A tyrosine set among glycines was the most distinctive residue of the site: a large aromatic ring with a polar hydroxyl, on a loop whose small neighbors leave the backbone exposed. Adjoining strands carry arginines and a phenylalanine, so the surface mixes positive charge with greasy patches. The target was a beta/gamma crystallin from Streptomycetaceae, possibly a single domain of it, and the binder was a 78-residue helical minibinder. Every structure and every change in binding described here was computed; none was measured.

Target sequence: MRLRHAIGGALGALALIVTVPTSANAATGQFVFTYNRDGKTIEGRLHDPKARECIDLDEVAKPDSTPAHSPRNRTNSIATVYTDLECEGESFALKAHSGYGGEGLKFRSVVFNQ
Starting binder sequence: DEEFEFLKEANEFKNEFIDEVEERGIRDKEEIRKLFREELKDFKKYIRKKFGDSTDEKYKKYFKELEKNVEEYAEDLQ

Computed backbone of the complex, before any changes:
């Protein structure tokens, strides 16, 4: 474990122009997960998912389904998965591009934030 | 709940491990495995101190999943 230092930087330029994408409502890439249906293990995915809003995973939205697991976040955004629908319950943050989880990481909803 | 707190700790450890691999620019699968084994030993010591000496056996399945996740990450880099 590394000691995390504050990233020091002098912001000396008054004219620092940050171009924020005003219409960027989606992450770019694939969010991949695993779920079970009818005794089969199936790979699900969200392609270019909407950002900044909670996504309930249709594949596991019914209360009697087993939750999704084994997420792989191959999007350009942080994916926060939640144990319950509507992004409620406990949460786990998955790094952009390389955020992975195992079978023990169970979830039913996700939000993507840039 | 102890199991949930363990899963949070394991997820954080994995995120930090992947950060370190990327910060060092390591892409070779065997180098990643070596680093992971070294850091996992320290993580297990931390976990035993926090949750008790029986945690290696109690959470054995989750440790195997963690190893599998890191192996999958390493394969994806190749």
């Amino acid at each position: 474990m590394r000691l995390r230092h504050a990233i020091g930087g002098a912001l000396g330029a008054l004219a620092l122009i940050v171009t924020v994408p005003t219409s960027a409502n989606a992450a770019t890439g694939q969010f991949v997960f695993t779920y079970n249906r009818d005794g089969k293990t199936i790979e699900g995915r969200l392609h270019d998912p909407k950002a900044r809003e909670c996504i309930d995973l249709d594949e596991v939205a019914k209360p009697d389904s087993t939750p999704a697991h084994s997420p792989r976040n191959r999007t350009n955004s942080i994916a926060t998965v939640y144990t319950d629908l509507e992004c409620e319950g406990e949460s786990f943050a998955l790094k952009a591009h390389s955020g992975y989880g195992g079978e023990g990481l169970k979830f039913r909803s996700v939000v993507f934030n840039q | 709940d102890e199991e949930f707190e363990f899963l949070k700790e394991a997820n954080e450890f994995k995120n930090e491990f992947i950060d370190e691999v990327e910060e060092r620019g390591i892409r070779d699968k065997e180098e990643i495995r070596k680093l992971f084994r070294e850091e996992l030993k320290d993580f297990k010591k931390y976990i035993r101190k926090k949750f008790g000496d029986s945690t290696d056996e109690k959470y054995k399945k989750y440790f195997k999943e963690l190893e599998k996740n890191v192996e999958e990450y390493a394969e994806d880099l190749q």

The starting binder had no reliably modelled pose, so its contacts with the target could not be assigned. Each round altered the incumbent, the best design so far, and edits were kept only if the variant replaced it.

The first round combined Glu16Phe/Asn69Asp/Glu72Arg, on the target a probable impairment. Position 16 lies on helix 1, and 69 and 72 on helix 3. The edits exchanged an acid for an aromatic ring, an amide for an acid, and an acid for a base. Neither design was placed reliably, so the contacts gave no explanation, and the starting binder remained the incumbent.

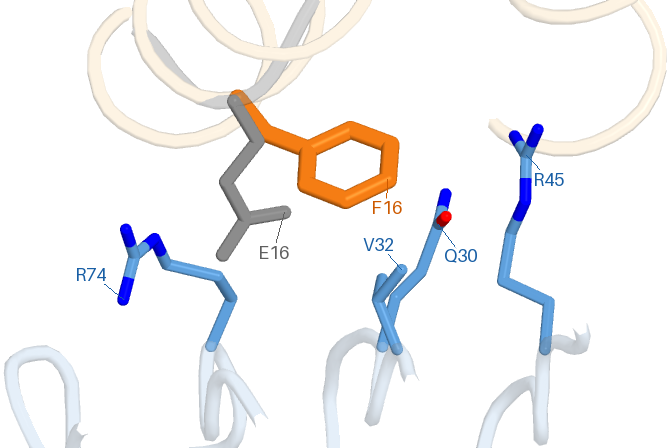
Close-up of Glu16Phe, old side chain gray and new one orange, with the target's Gln30, Val32, Arg45 and Arg74 in blue. In every panel, a dashed line is a polar contact in that particular model; only those that persist from model to model count as bonds in the text.

With Ile18Val/Asp19Glu/Glu65Lys, the binder likely ranked below the incumbent. The two helix 1 edits were conservative, one trimming a greasy side chain and the other lengthening an acid, whereas Glu65Lys reversed a charge on helix 3. The pose was still unsettled, and the loss could not be assigned to any of the three. None was kept.

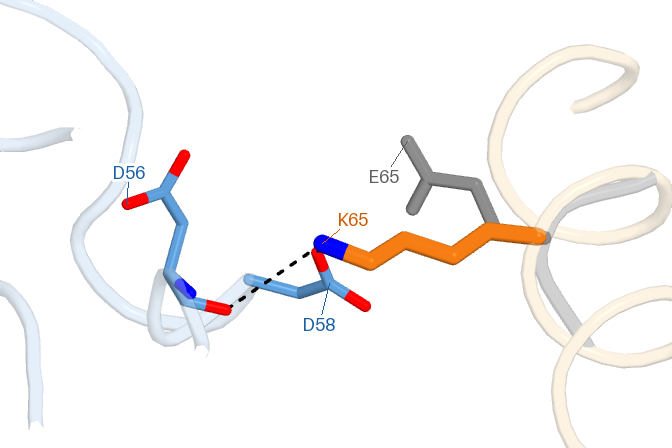
Close-up of Glu65Lys, with the target's Asp56 and Asp58 drawn.

Asn15Val/Tyr62Phe, introduced together, were expected to weaken binding. Both removed polarity: Asn15Val replaced an amide on helix 1 with a greasy side chain, and Tyr62Phe stripped the hydroxyl from a helix 3 ring. Lost hydrogen bonding was a possible cause, but no dependable contacts existed to support it. The incumbent stood.

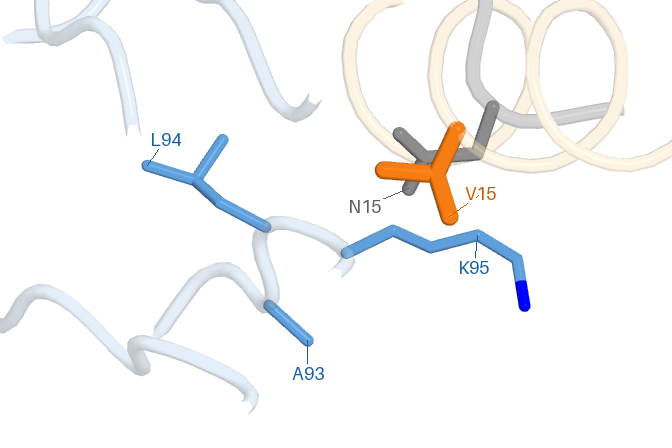
Close-up of Asn15Val, with the target's Ala93, Leu94 and Lys95 drawn.

With Glu23Phe/Asp76Ala made, binding was likely to be poorer. Each edit removed an acid, one near the end of helix 1 and one near the end of helix 3. The target's site is rich in basic residues, but without a trustworthy pose, lost charge attraction could not be shown to be the reason. Both edits were dropped.

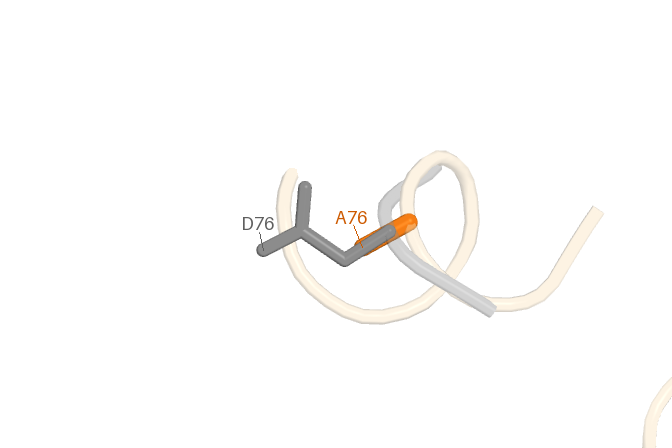
Close-up of Asp76Ala, with no target residue close enough to be drawn.

The variant Glu20Asp/Lys29Pro/Asn69Ala gave a predicted affinity loss. Glu20Asp only shortened an acid on helix 1, and Asn69Ala removed a polar group from helix 3. Lys29Pro placed proline in helix 2, where it may have disturbed the fold, since proline fits poorly within helices. The interface itself offered no evidence, and the incumbent was unchanged.

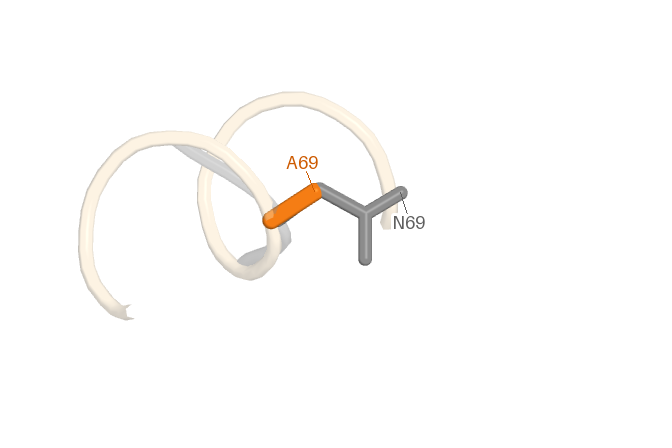
Close-up of Asn69Ala, with no target residue close enough to be drawn.

Computationally, the binder carrying Glu23Arg/Glu65Asp/Glu72Asn bound unfavorably compared with the incumbent. The first edit reversed a charge on helix 1; on helix 3, the second kept the charge on a shorter side chain and the third neutralized it. With no settled contacts on either side of the comparison, the separate effects remained unknown. Nothing was carried forward.

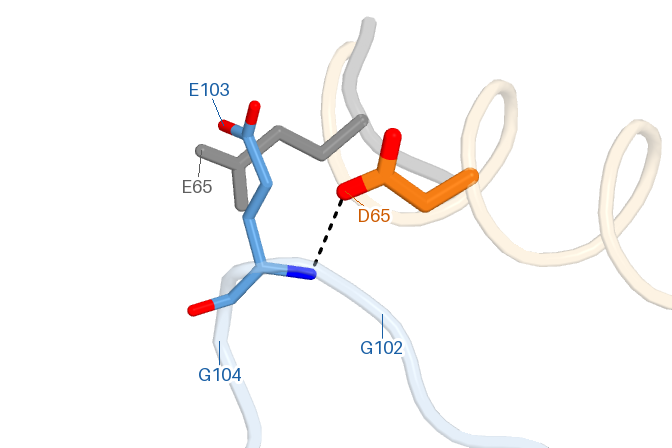
Close-up of Glu65Asp, with the target's Gly102, Glu103 and Gly104 drawn.

Arg24Lys/Glu72Gln on the target was another probable impairment. Arg24Lys preserved positive charge on helix 1, while Glu72Gln kept nearly the same size on helix 3 but lost its negative charge. Neither position had a dependable contact before or after, so the result went unexplained, and the starting binder was still the incumbent.

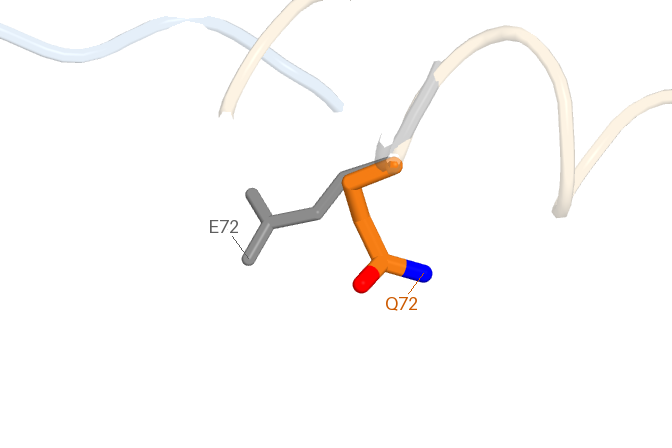
Close-up of Glu72Gln, with no target residue close enough to be drawn.

With Phe4Met/Asp42Lys/Asp76Trp, the binder likely ranked far above the incumbent. A defined interface now appeared. Met4, on helix 1, lay against the target's Glu90 and Phe92, and Trp76, on helix 3, against His97; Lys42, on helix 2, had no stable contact. The greasy contacts of Met4 and Trp76 may have helped anchor the binder, though the edits were not separated. All three were carried forward.

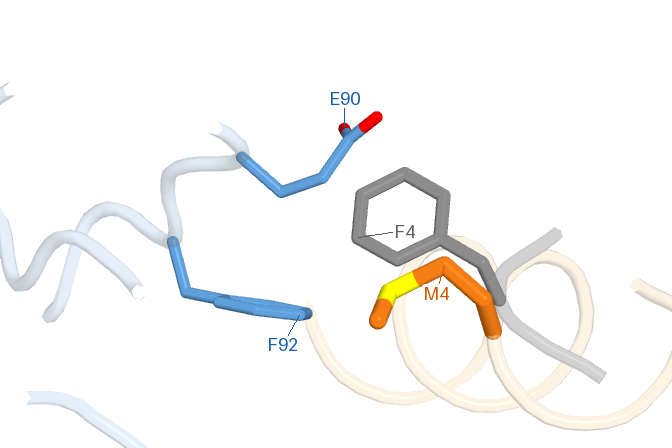
Close-up of Phe4Met, with the target's Glu90 and Phe92 drawn.

Lys8Asn/Glu72Gln, introduced into this new incumbent, were expected to weaken binding severely. Lys8 had paired its charge with the target's Glu90, hydrogen-bonded to the backbone of Ser91 and rested on Phe92. Glu72 had made no lasting contact. In the variant the pose was no longer reliable. Asn8 is shorter and uncharged, so it probably could not replace the lysine's contacts. Both edits were rejected.

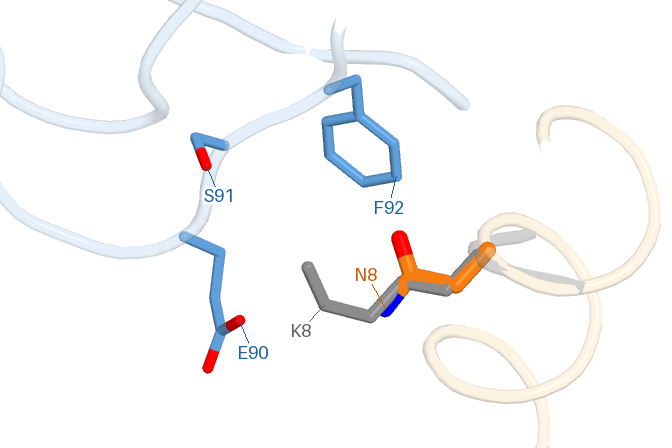
Close-up of Lys8Asn, with the target's Glu90, Ser91 and Phe92 drawn.

With Lys8Arg/Glu65Met/Leu66Ser made, binding was likely to be much poorer. Arg8 kept the positive charge, yet the defined pose vanished. On helix 3, Glu65 had rested against the target's Gly102 and Leu66 against Tyr100. Serine is smaller and more polar than leucine, so weaker packing on the tyrosine was one plausible contributor among three edits. The incumbent was retained.

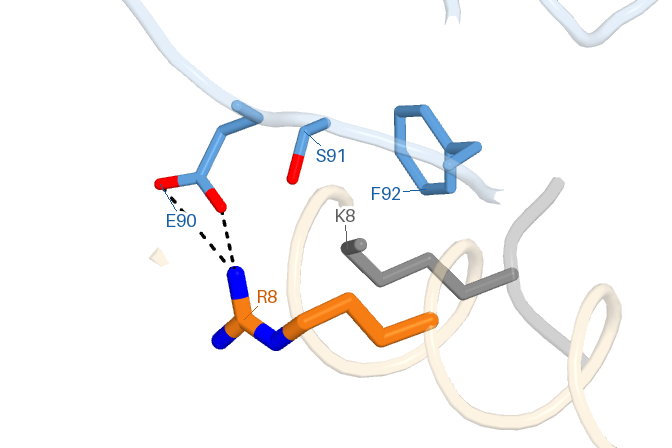
Close-up of Lys8Arg, with the target's Glu90, Ser91 and Phe92 drawn.

The variant Glu65Asp/Asn69Asp gave a large predicted affinity gain. Asp65 still rested on Gly102. Asn69 had hydrogen-bonded to the backbone of Gly99 and Gly101 and packed on Gly99 and Tyr100; Asp69 kept only the packing. Elsewhere, the binder's Glu72 gained a salt bridge with the target's Arg74, while Lys14 lost its packing on Tyr100. The new charge pair may have outweighed the lost contacts. Both edits joined the incumbent, although each had appeared earlier in a losing combination.

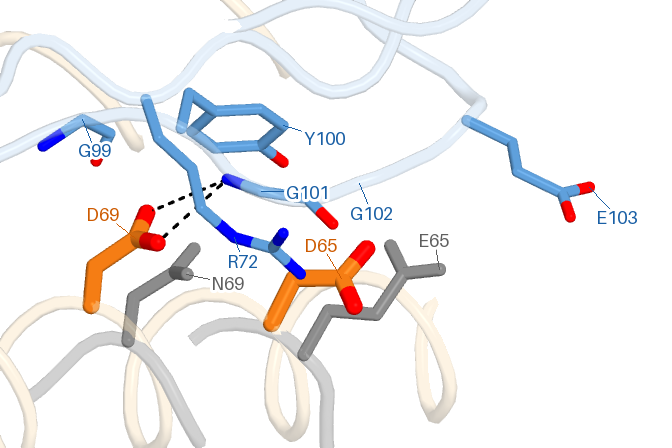
Close-up of Asn69Asp and Glu65Asp, with target residues including Arg72, Gly99, Tyr100 and Gly102 drawn.

Computationally, the binder carrying Tyr46Asp/Glu72Asn bound very unfavorably compared with the incumbent. Position 46, on helix 2, had no lasting target contact with either residue. At position 72, the salt bridge with Arg74 dwindled to a marginal touch. Asparagine has no charge to pair with arginine, which probably contributed, though Tyr46Asp could not be excluded. Neither edit was kept.

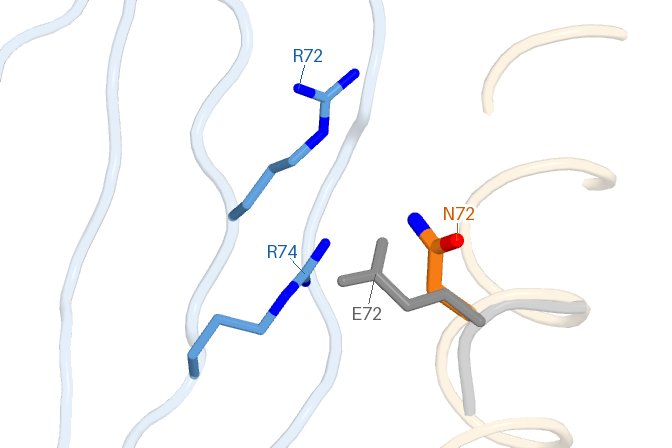
Close-up of Glu72Asn, with the target's Arg72 and Arg74 drawn.

Lys8Tyr/Asp69Thr/Trp76Asn on the target was a probable severe impairment. The edits replaced Lys8 and its contacts with Glu90, Ser91 and Phe92; Asp69, which packed on Gly99 and Tyr100; and Trp76, which packed on His97. No dependable pose survived. Losing charge at two positions and an aromatic ring at a third may all have mattered, but the round could not rank them. The incumbent stayed.

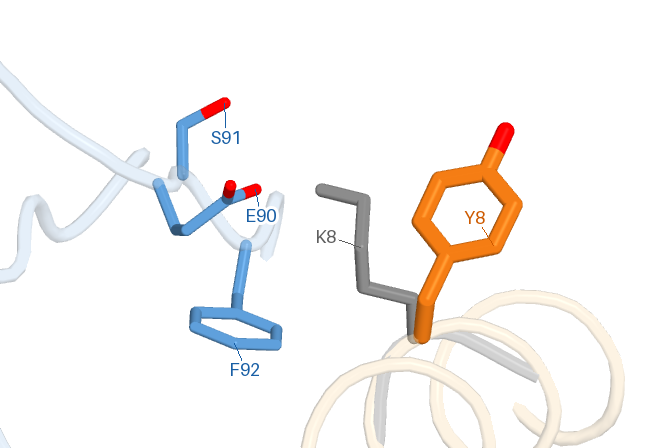
Close-up of Lys8Tyr, with the target's Glu90, Ser91 and Phe92 drawn.

With Glu72Asn/Trp76Glu, the binder likely ranked far below the incumbent. Asn72 lost the charge pair with Arg74 and only grazed Tyr100. Glu76 gave up packing on His97 but formed its own salt bridge with Arg74, while Asp69 lost contact with Gly99. Moving the acid along helix 3 therefore did not appear to compensate for the other losses. Both edits were discarded.

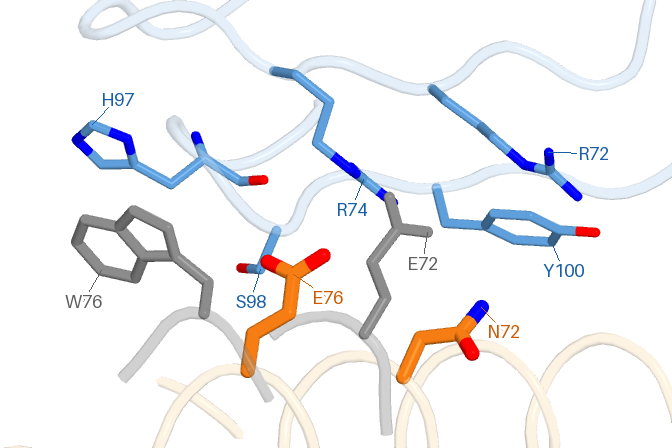
Close-up of Trp76Glu and Glu72Asn, with the target's Arg72, Arg74, His97, Ser98 and Tyr100 drawn.

Lys14Met/Glu71Asp, introduced together, were expected to weaken binding greatly. On helix 1, Lys14 had made only marginal contact with Leu94, Ser98, Gly99 and Tyr100, and Met14 made no steady contact. Position 71 touched nothing lastingly in either form. A new salt bridge between the binder's Glu22 and the target's Arg4 did not rescue the prediction. These small contact changes did not explain so large a loss, and the incumbent held.

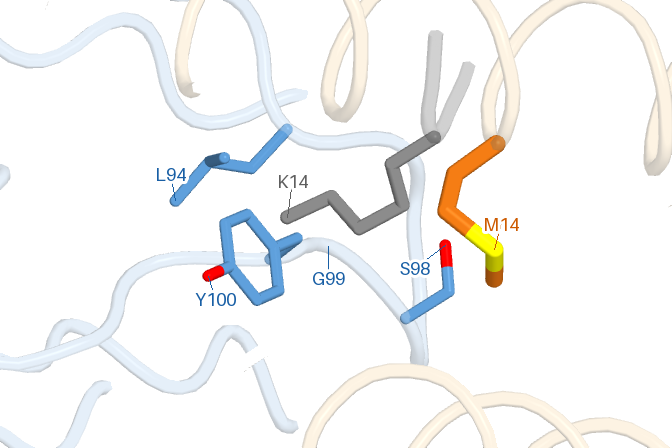
Close-up of Lys14Met, with the target's Leu94, Ser98, Gly99 and Tyr100 drawn.

With Lys14Asn/Trp76Met made, binding was likely to be much poorer. Asn14 replaced a long, charged side chain with a short, neutral one, and Met76 replaced the ring that had rested on His97. The pose became unreliable. Reduced reach at 14 and lost aromatic packing at 76 were both possible causes. Neither edit was adopted.

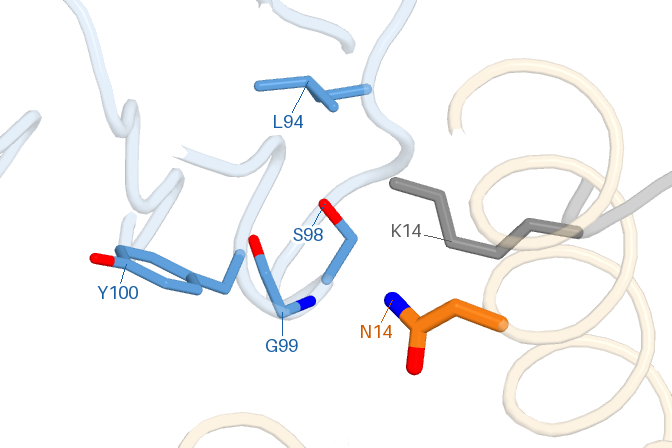
Close-up of Lys14Asn, with the target's Leu94, Ser98, Gly99 and Tyr100 drawn.

The variant Tyr62Asp/Trp76Glu gave a plain predicted affinity gain. Tyr62 had packed on Gly104; Asp62 packed on Tyr100 and formed a hydrogen bond with it. Trp76 lost its contact with His97, and Glu76 found no stable replacement. The binder also shifted: Leu7 met Leu105, Ala10 met Tyr100, and Asn11 hydrogen-bonded to the backbone of Tyr100. In exchange, Met4 lost its contact with Glu90, and Lys8 lost its polar links to Glu90 and Ser91. Closer engagement of Tyr100 probably helped. Both edits were carried forward.

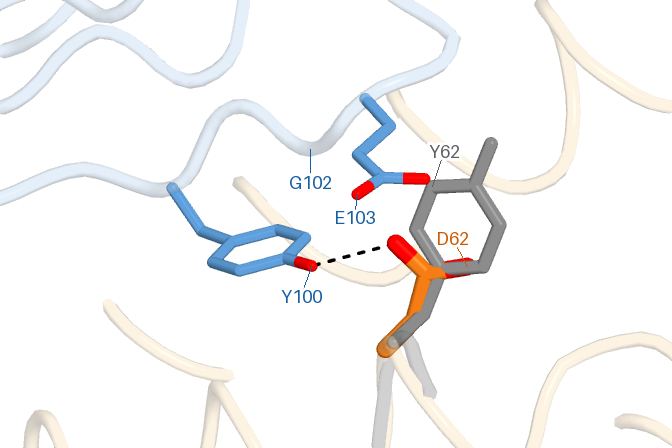
Close-up of Tyr62Asp, with the target's Tyr100, Gly102 and Glu103 drawn.

Computationally, the binder carrying Lys14Tyr/Asn15Ser bound very unfavorably compared with the incumbent. In the shifted pose, Lys14 hydrogen-bonded to the backbone of Gly99 and packed on Gly99 and Tyr100, despite lying near the like-charged Arg72. Asn15 packed on Lys95 and hydrogen-bonded to Ser98 and the backbone of Gly99. The variant had no dependable pose. Serine's shorter side chain may have been unable to keep those contacts, but the effect of Tyr14 was not separated. Neither edit was retained.

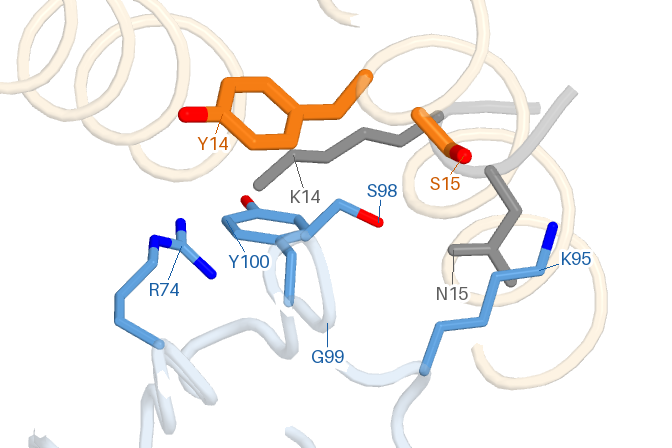
Close-up of Lys14Tyr and Asn15Ser, with the target's Arg74, Lys95, Ser98, Gly99 and Tyr100 drawn.

The best design was therefore the incumbent carrying Phe4Met/Asp42Lys/Tyr62Asp/Glu65Asp/Asn69Asp/Asp76Glu relative to the start. It was predicted to bind far better than the starting binder, through a confidently modelled interface.

Final binder sequence: DEEMEFLKEANEFKNEFIDEVEERGIRDKEEIRKLFREELKKFKKYIRKKFGDSTDEKYKKDFKDLEKDVEEYAEELQ

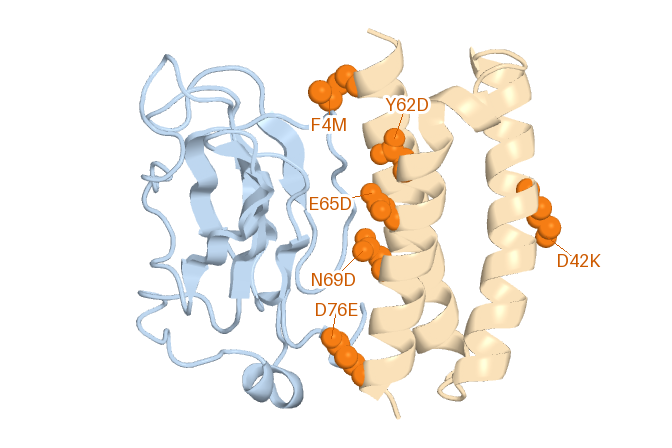
The whole final complex, target pale blue and binder pale orange, with the side chains that differ from the start as orange spheres.

Taken together, the predictions favored a binder that surrounded Tyr100 using helices 1 and 3. Ala10, Asp62, Asp65 and Leu66 all packed on it, with Asp62 adding a hydrogen bond. Small or greasy side chains suited the close contacts, and a polar one suited the hydroxyl. Met4, Leu7 and Lys8 covered Phe92, while Asn11, Lys14 and Asn15 reached exposed backbone.

Charge matching was the second theme. In the final model, Asp69 paired with Arg72, Glu72 with Arg74, Asp19 with Lys95, and Lys61 with Glu103. An acid at 72 was the best supported of these choices: arginine, asparagine and glutamine all appeared there only in losing variants, though always beside other edits. Lysine was likewise favored at 8 and 14 over every replacement tried, with the same reservation. Asn15 outlasted valine and serine. Position 76 was more tolerant, since tryptophan and later glutamate each appeared in an improved design.

The predictions advised against neutralizing the acids that face the arginines, shortening the polar side chains that reach the loop, or exchanging Leu66 for a small polar residue. No edit was tested alone, so these remain preferences drawn from combinations. Asp65 and Asp69 had also failed in other company before succeeding together, a reminder that an edit's predicted value depends on the pose and partners around it.